# Mutations in a minibinder against a JAB domain-containing protein

The target was a JAB domain-containing protein from Bacteroidota.

Target sequence: MMKINFKVTPDVEAKIEGALRKAGDFETGGILIGKKVEDNSFEIIDVSISDEDNKYSIASFIRGVKKSDLLLRKHYKSKTGYYIGEWHSHPNFSLSPSHQDIATMLGILADDNYGVMFNILMITKLNNNKLDYQGYFFHRNLHEIIVLEKSPAPNILYK

Starting binder sequence: SIKETIRALEKSIRQVKRAIIKITRLAIEDGGNKEKNEELVYDQENQLDSQISMLKIYIKKYLAQ

Modelled complex:
Amino acid sequence: MMKINFKVTPDVEAKIEGALRKAGDFETGGILIGKKVEDNSFEIIDVSISDEDNKYSIASFIRGVKKSDLLLRKHYKSKTGYYIGEWHSHPNFSLSPSHQDIATMLGILADDNYGVMFNILMITKLNNNKLDYQGYFFHRNLHEIIVLEKSPAPNILYK
Amino acid sequence: SIKETIRALEKSIRQVKRAIIKITRLAIEDGGNKEKNEELVYDQENQLDSQISMLKIYIKKYLAQ
Repeated sequence: MMKINFKVTPDVEAKIEGALRKAGDFETGGILIGKKVEDNSFEIIDVSISDEDNKYSIASFIRGVKKSDLLLRKHYKSKTGYYIGEWHSHPNFSLSPSHQDIATMLGILADDNYGVMFNILMITKLNNNKLDYQGYFFHRNLHEIIVLEKSPAPNILYK
Repeated sequence: SIKETIRALEKSIRQVKRAIIKITRLAIEDGGNKEKNEELVYDQENQLDSQISMLKIYIKKYLAQ
């Protein structure tokens, strides 16, 4: 069973938490920009946040992040990170992906215009006024969804 | 199974290698935006690196069984 870790930087946590507070009960989201830091570990170093409508449409947002996104170009020029996935909020639901969330992530993997073999879905909410989140790893050629381990991952050995 | 995962990762590596070749060929033939094509290659090279890293881990697990 594959174990994949991810770490969200404090700057990204603050950015997402601010976006969730601003959106309230509306969903918000964006892309994840990150990098591989070890063979089975990713670090999320930046995010975009949809400002246009607080109604999040995964299909329209995903199409908006292709190639010409200023944030992606910034990280390409500095060689600090690349597209690694998507995030959005579930303000009134669990941190589990919906059927539509899964279909959207699989759709990105099937779309050759994106050219990605894996992506990460980060689902977020405010839980007792604090950011809470769960990550999910999708791969184009694998049939299972891998629940990401938060890094550092305490007590990983007894599970 | 571990063996199925290894084959899936090998397939993804071949797919990324083909994508890099295609992007490079199109940039030469069509005189497309050079910087945009370099950005696409950067993304594909990072995809390739990730797939190779995962493949190494699965091969290790397979051999340890």

All structures and outcomes described here were computed predictions, and binding was never measured.

## Variant 1: E39I

E39I, in the binder's second helix, was predicted to stabilize the complex greatly compared with the starting design, the initial reference. Glu39 had rested against target Arg73 and Tyr76, forming a salt bridge with the arginine. Ile39 gave up the bridge but kept both neighbors and also reached target Phe61 and Leu72. Covering these nonpolar side chains probably repaid more than the exposed charge pair had provided, although contacts elsewhere also shifted. This variant became the reference.

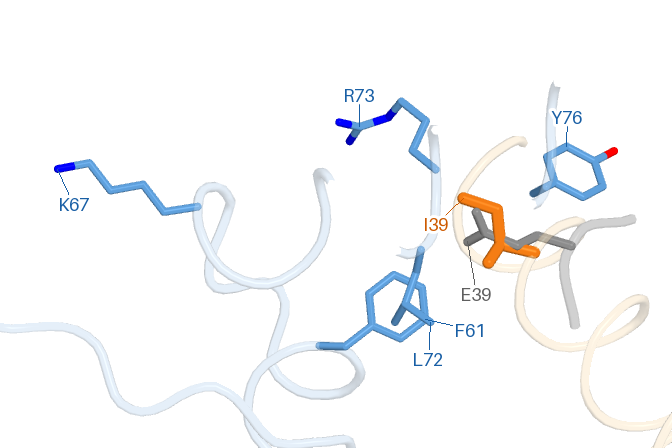
E39I with target Phe61, Lys67, Leu72, Arg73 and Tyr76, showing the old side chain in gray, the new one in orange and target residues in blue. The close-ups each come from a single predicted structure, whose polar contacts are dashed; a bond that most other predictions lack is treated as absent in the text.

## Variant 2: D49E

Predicted stability was about the same with D49E in helix 2. Asp49 had formed a salt bridge with target Lys36, whereas the longer Glu49 found no lasting partner. Neighboring binder Ser50 gained contact with that lysine and a hydrogen bond to target Tyr82. Either the bridge contributed little or these gains offset its loss. The reference kept Asp49.

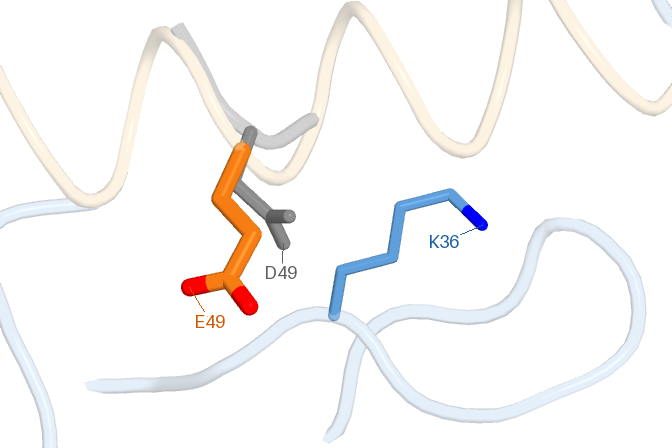
D49E beside target Lys36.

## Variant 3: K11Y

K11Y, in helix 1, was predicted to destabilize the complex. Both lysine and tyrosine lay against Asn141 in a target loop, so the contacts offered no clear explanation. A flexible, charged side chain may have suited this polar neighbor better than a bulky ring. Lys11 was retained.

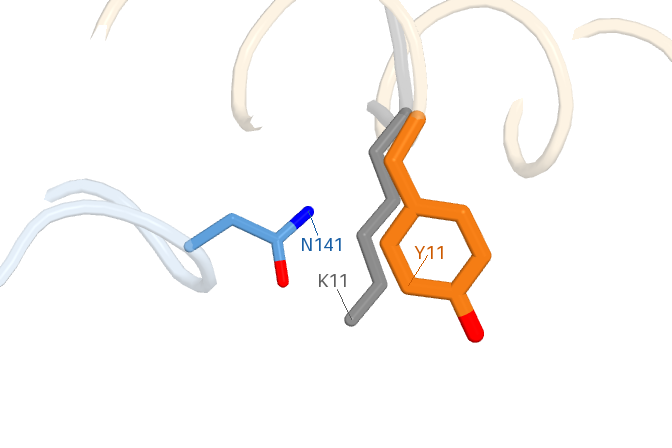
K11Y beside target Asn141.

## Variant 4: E35L

A large predicted destabilization followed E35L in helix 2. Glu35 had formed salt bridges with Arg73 and Lys77 on a target helix. Leu35 touched target Arg73 and Tyr76 but could not pair with a positive charge, which likely explained the loss. The mutation was rejected. Although positions 35 and 39 were only a helical turn apart, replacing glutamate with a hydrophobic residue had opposite effects at the two sites.

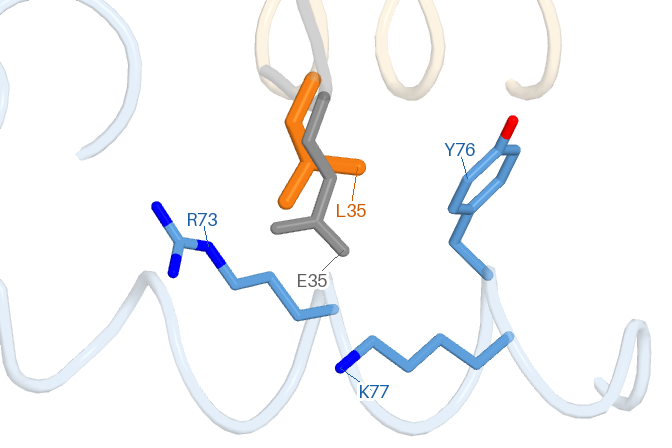
E35L with target Arg73, Tyr76 and Lys77.

## Variant 5: Q15S

The helix 1 mutation Q15S was predicted to destabilize the complex. Gln15 had contacted target Met117 and Arg140 and hydrogen-bonded to Asn141. Serine kept only the Met117 contact, and new hydrogen bonds elsewhere did not make up the difference. Glutamine's reach therefore seemed to matter, since serine was also polar but much shorter. Gln15 stayed.

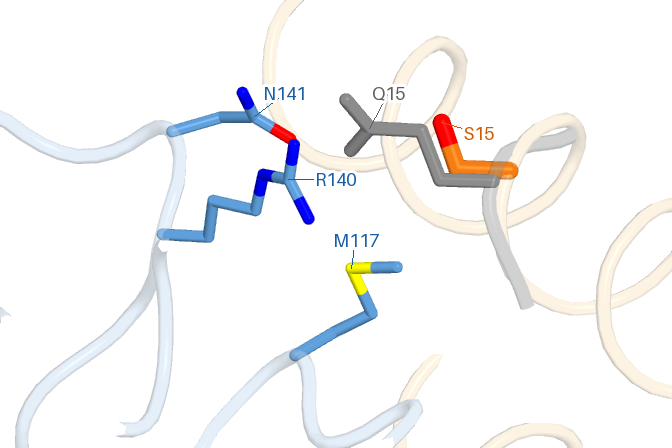
Q15S with target Met117, Arg140 and Asn141.

## Variant 6: I39M

With I39M in helix 2, the complex was predicted to be less stable. Methionine preserved the contacts with target Leu72, Arg73 and Tyr76 but lost Phe61. Nearby, binder Lys36 lost contact with that same ring, and binder Leu40 with target Ile62. Hydrophobicity alone was apparently insufficient, and the branched, less flexible isoleucine may have seated this stretch of helix better. The reference kept Ile39.

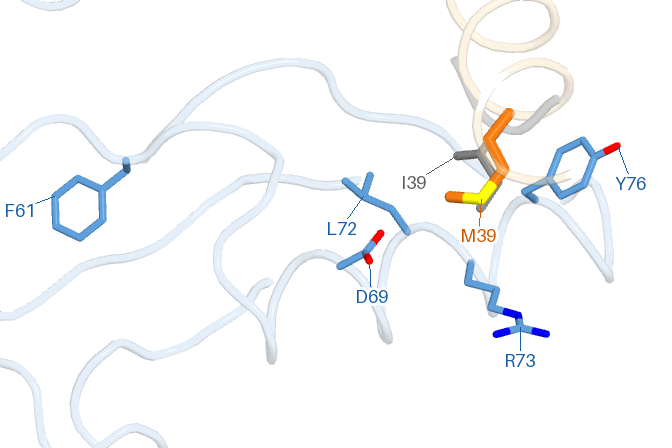
I39M with target Phe61, Asp69, Leu72, Arg73 and Tyr76.

## Variant 7: I57T and Y58E

Together, I57T and Y58E near the end of helix 2 were predicted to destabilize the complex severely. Ile57 had rested on the target loop residues Asp39 and Asn40, and Tyr58 on target Met2. Neither replacement held a steady contact, and the binder shifted on the target, losing interactions farther along the interface. Removing so much nonpolar surface may have loosened this end of the helix, but the effects of the two mutations could not be separated. The pair was rejected.

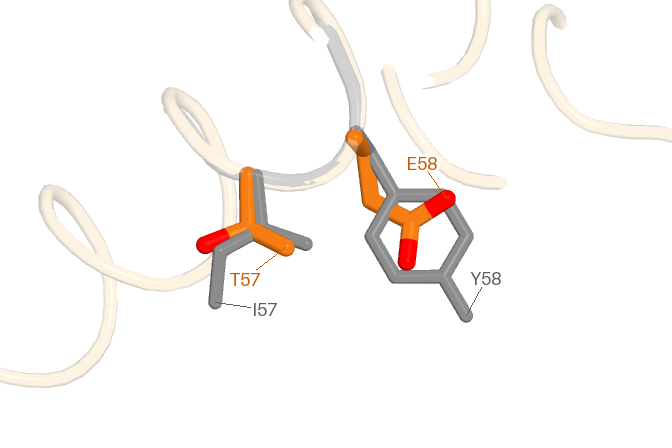
I57T and Y58E, with the old binder superimposed on the new pose and no target residue close enough to draw.

## Variant 8: L9V and Q51F

Combining L9V in helix 1 with Q51F in helix 2 was predicted to destabilize the complex greatly. In the reference, Leu9 had just grazed His139 on a target strand, while Gln51 had hydrogen-bonded to it. The variant could not be placed reliably on the target, so its contacts were unknown. Phenylalanine's inability to form that hydrogen bond was one possible cause, and valine's smaller size and lower helix propensity were another. Neither mutation was kept.

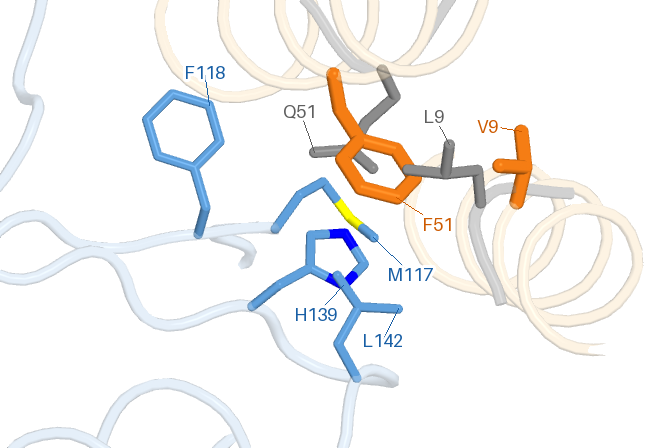
L9V and Q51F with target Met117, Phe118, His139 and Leu142.

## Variant 9: I39Y and S53D

The helix 2 pair I39Y and S53D strongly destabilized the modelled complex. Tyr39 kept isoleucine's partners and added a hydrogen bond to target Asp69. Asp53 replaced serine's hydrogen bond to target Lys36 with a salt bridge, while binder Asp49 lost its own bridge to that lysine.

These contacts did not account for so large a loss. The bulk of tyrosine or repulsion between binder Asp49 and Asp53 might have contributed, but neither mutation was tested alone. The reference was unchanged.

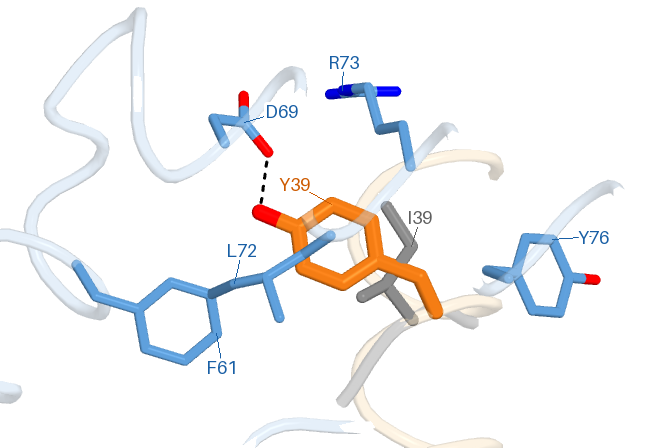
I39Y with target Phe61, Asp69, Leu72, Arg73 and Tyr76.

## Variant 10: D43I

A large predicted stabilization came from D43I, one turn along helix 2 from Ile39. Asp43 had made only glancing contact with target Leu72, Tyr82 and Tyr83, whereas Ile43 settled against Tyr83. Stripping water from a carboxylate is costly when no complementary partner replaces it, so the gain plausibly reflected both the removal of a poorly placed charge and better packing on an aromatic ring. This variant, carrying E39I and D43I, became the reference.

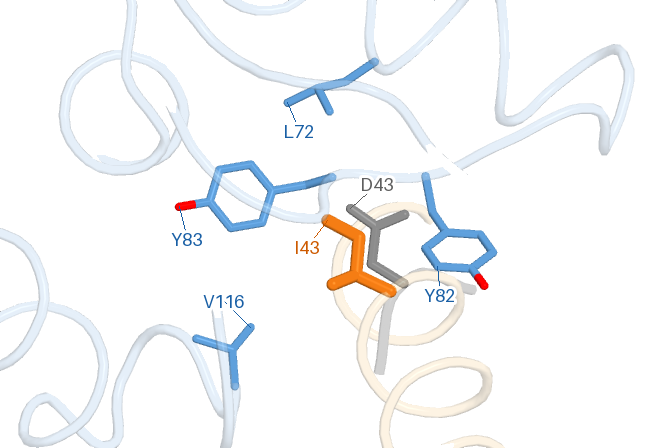
D43I with target Leu72, Tyr82, Tyr83 and Val116.

## Variant 11: I23H and Y58E

I23H in helix 1 and Y58E in helix 2 were together predicted to stabilize the complex. Ile23 had lacked a consistent target contact, but His23 hydrogen-bonded to the backbone of target Asn113. Glu58 still lay against target Met2, though without tyrosine's hydrogen bond to its backbone. Along helix 1, binder Thr5, Val16 and Ala19 gained contacts with target Met2, Met117 and Gly115, respectively.

Closer engagement of helix 1 may have produced the gain, but neither mutation could be credited alone. The result did show that Y58E, also present in variant 7, could be accommodated in another setting. Both mutations entered the reference.

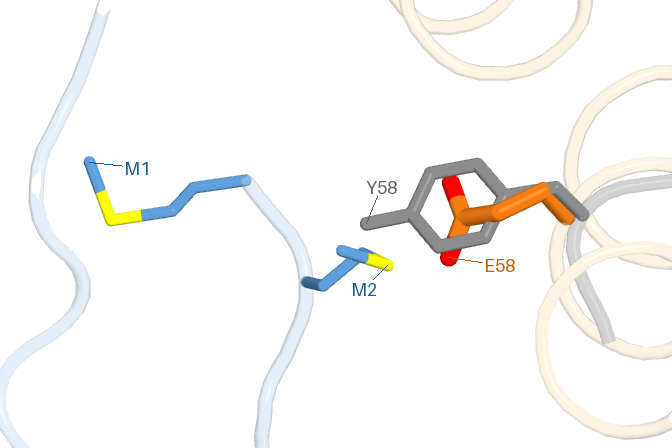
Y58E with target Met1 and Met2.

## Variant 12: M54F

M54F in helix 2 left predicted stability essentially unchanged. Met54 had contacted target Met2, Phe42 and Phe137, and phenylalanine extended this set to Ile4 and Phe118. Other interactions disappeared, including the hydrogen bond from binder Ser12 to target His139 and the contact of binder Gln51 with target Phe118. The larger side chain seemed to trade some interactions for others, and Met54 was retained.

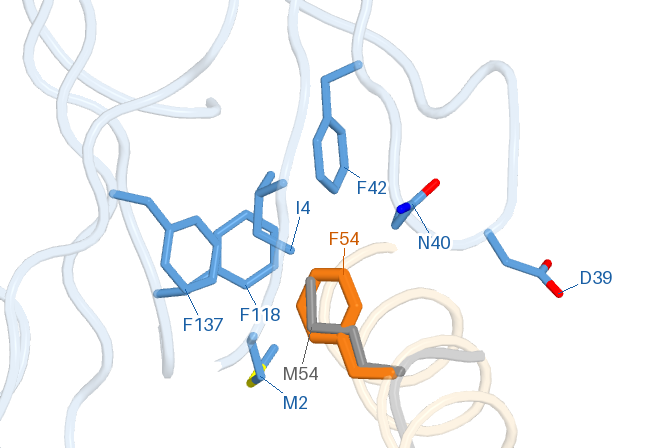
M54F with target Met2, Ile4, Asp39, Asn40, Phe42, Phe118 and Phe137.

## Variant 13: N46Q and D49S

The combination of N46Q and D49S in helix 2 was predicted to be roughly neutral. Gln46 lay against target Tyr82 as asparagine had, while Ser49 lost the salt bridge to target Lys36 and only brushed it. Together with variant 2, this suggested that the bridge was dispensable. Neither mutation was carried forward.

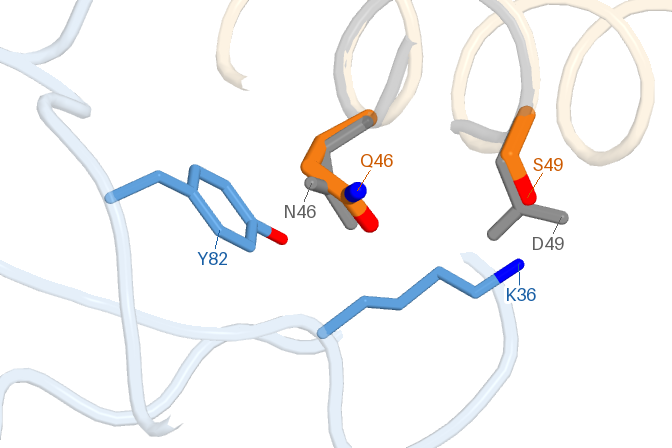
N46Q and D49S with target Lys36 and Tyr82.

## Variant 14: V16T

V16T in helix 1 neither stabilized nor destabilized the modelled complex appreciably. Valine had packed against target Met117, which the similarly shaped but more polar threonine scarcely reached. Binder Leu9 also lost its contact with target His139, and binder Gln51 its hydrogen bond to that residue. Loss of this bond alone therefore seemed unlikely to explain variant 8. Val16 stayed.

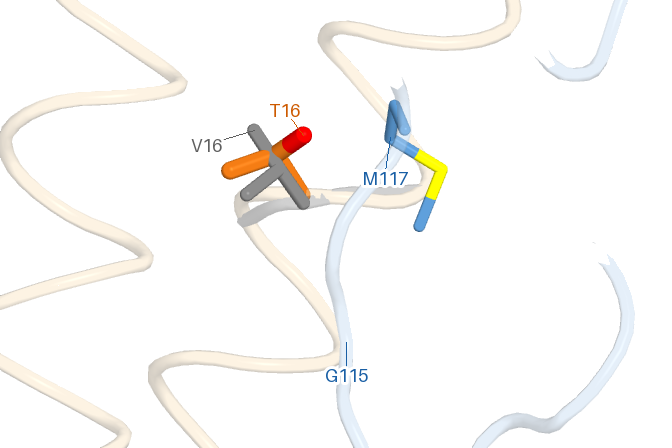
V16T with target Gly115 and Met117.

## Variant 15: R18K

Little change in stability was predicted for R18K in helix 1. Neither side chain made a sustained contact with the target, and the exchange preserved the positive charge, consistent with a position that contributed little to the interface. The reference kept Arg18.

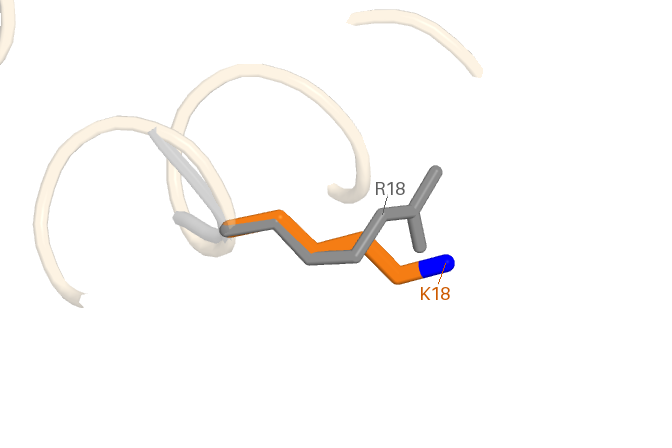
R18K, with no target residue near enough to draw.

## Variant 16: A19F

With A19F in helix 1, the complex was predicted to be about as stable as the reference. Alanine had touched target Gly115, and phenylalanine reached Asp112 and Met117 as well. The added contact brought no clear benefit, perhaps because this partly polar loop offered the ring little nonpolar shelter. The mutation was not adopted.

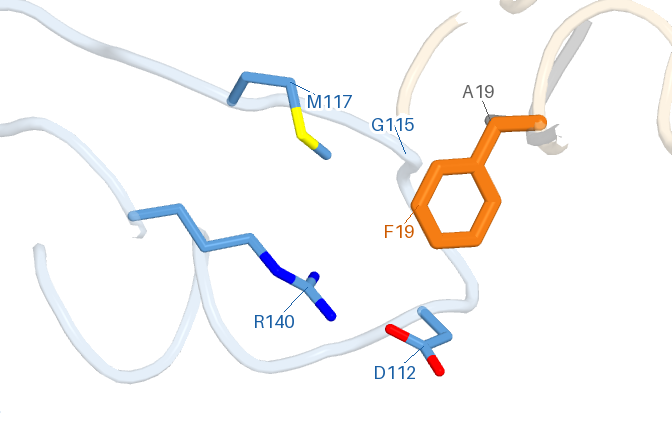
A19F with target Asp112, Gly115, Met117 and Arg140.

## The final design and what the predictions favored

The best design was variant 11, which carried I23H, E39I, D43I and Y58E. Its interface was modelled with confidence, and its complex was predicted to be far more stable than that of the starting design.

Final binder sequence: SIKETIRALEKSIRQVKRAIIKHTRLAIEDGGNKEKNEILVYIQENQLDSQISMLKIEIKKYLAQ

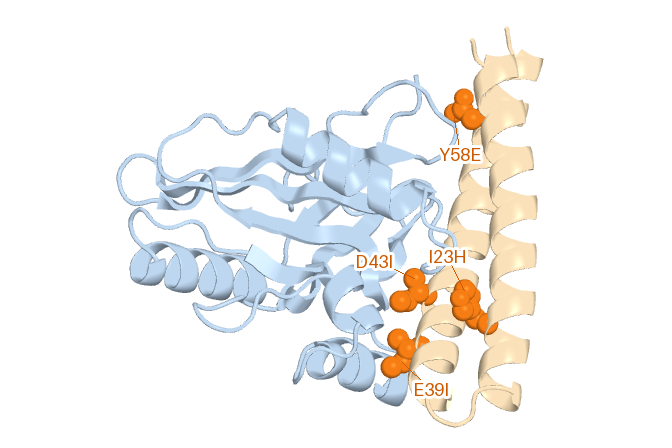
The final complex, with the target in pale blue, the binder in pale orange and side chains that differ from the start as orange spheres.

The predictions most clearly favored isoleucine at binder positions 39 and 43, facing the nonpolar surface of target Phe61, Leu72, Tyr76 and Tyr83, alongside an acidic residue at position 35 to pair with target Arg73. Farther along helix 2, methionine and phenylalanine served about equally at position 54, against target Phe42 and Phe137. On helix 1, the predictions favored the long polar Gln15 and the flexible Lys11 near target Asn141. His23, which reached the target backbone, was favored in combination with Glu58. Positions 16, 18, 19, 46 and 49 tolerated the mutations tried.

The predictions argued against leucine at 35, methionine at 39, serine at 15 and tyrosine at 11, and against the pairs I57T with Y58E, L9V with Q51F, and I39Y with S53D. Extra bulk or extra contacts did not reliably help. The largest predicted gains came where an acidic side chain facing nonpolar target surface gave way to a branched hydrophobic one.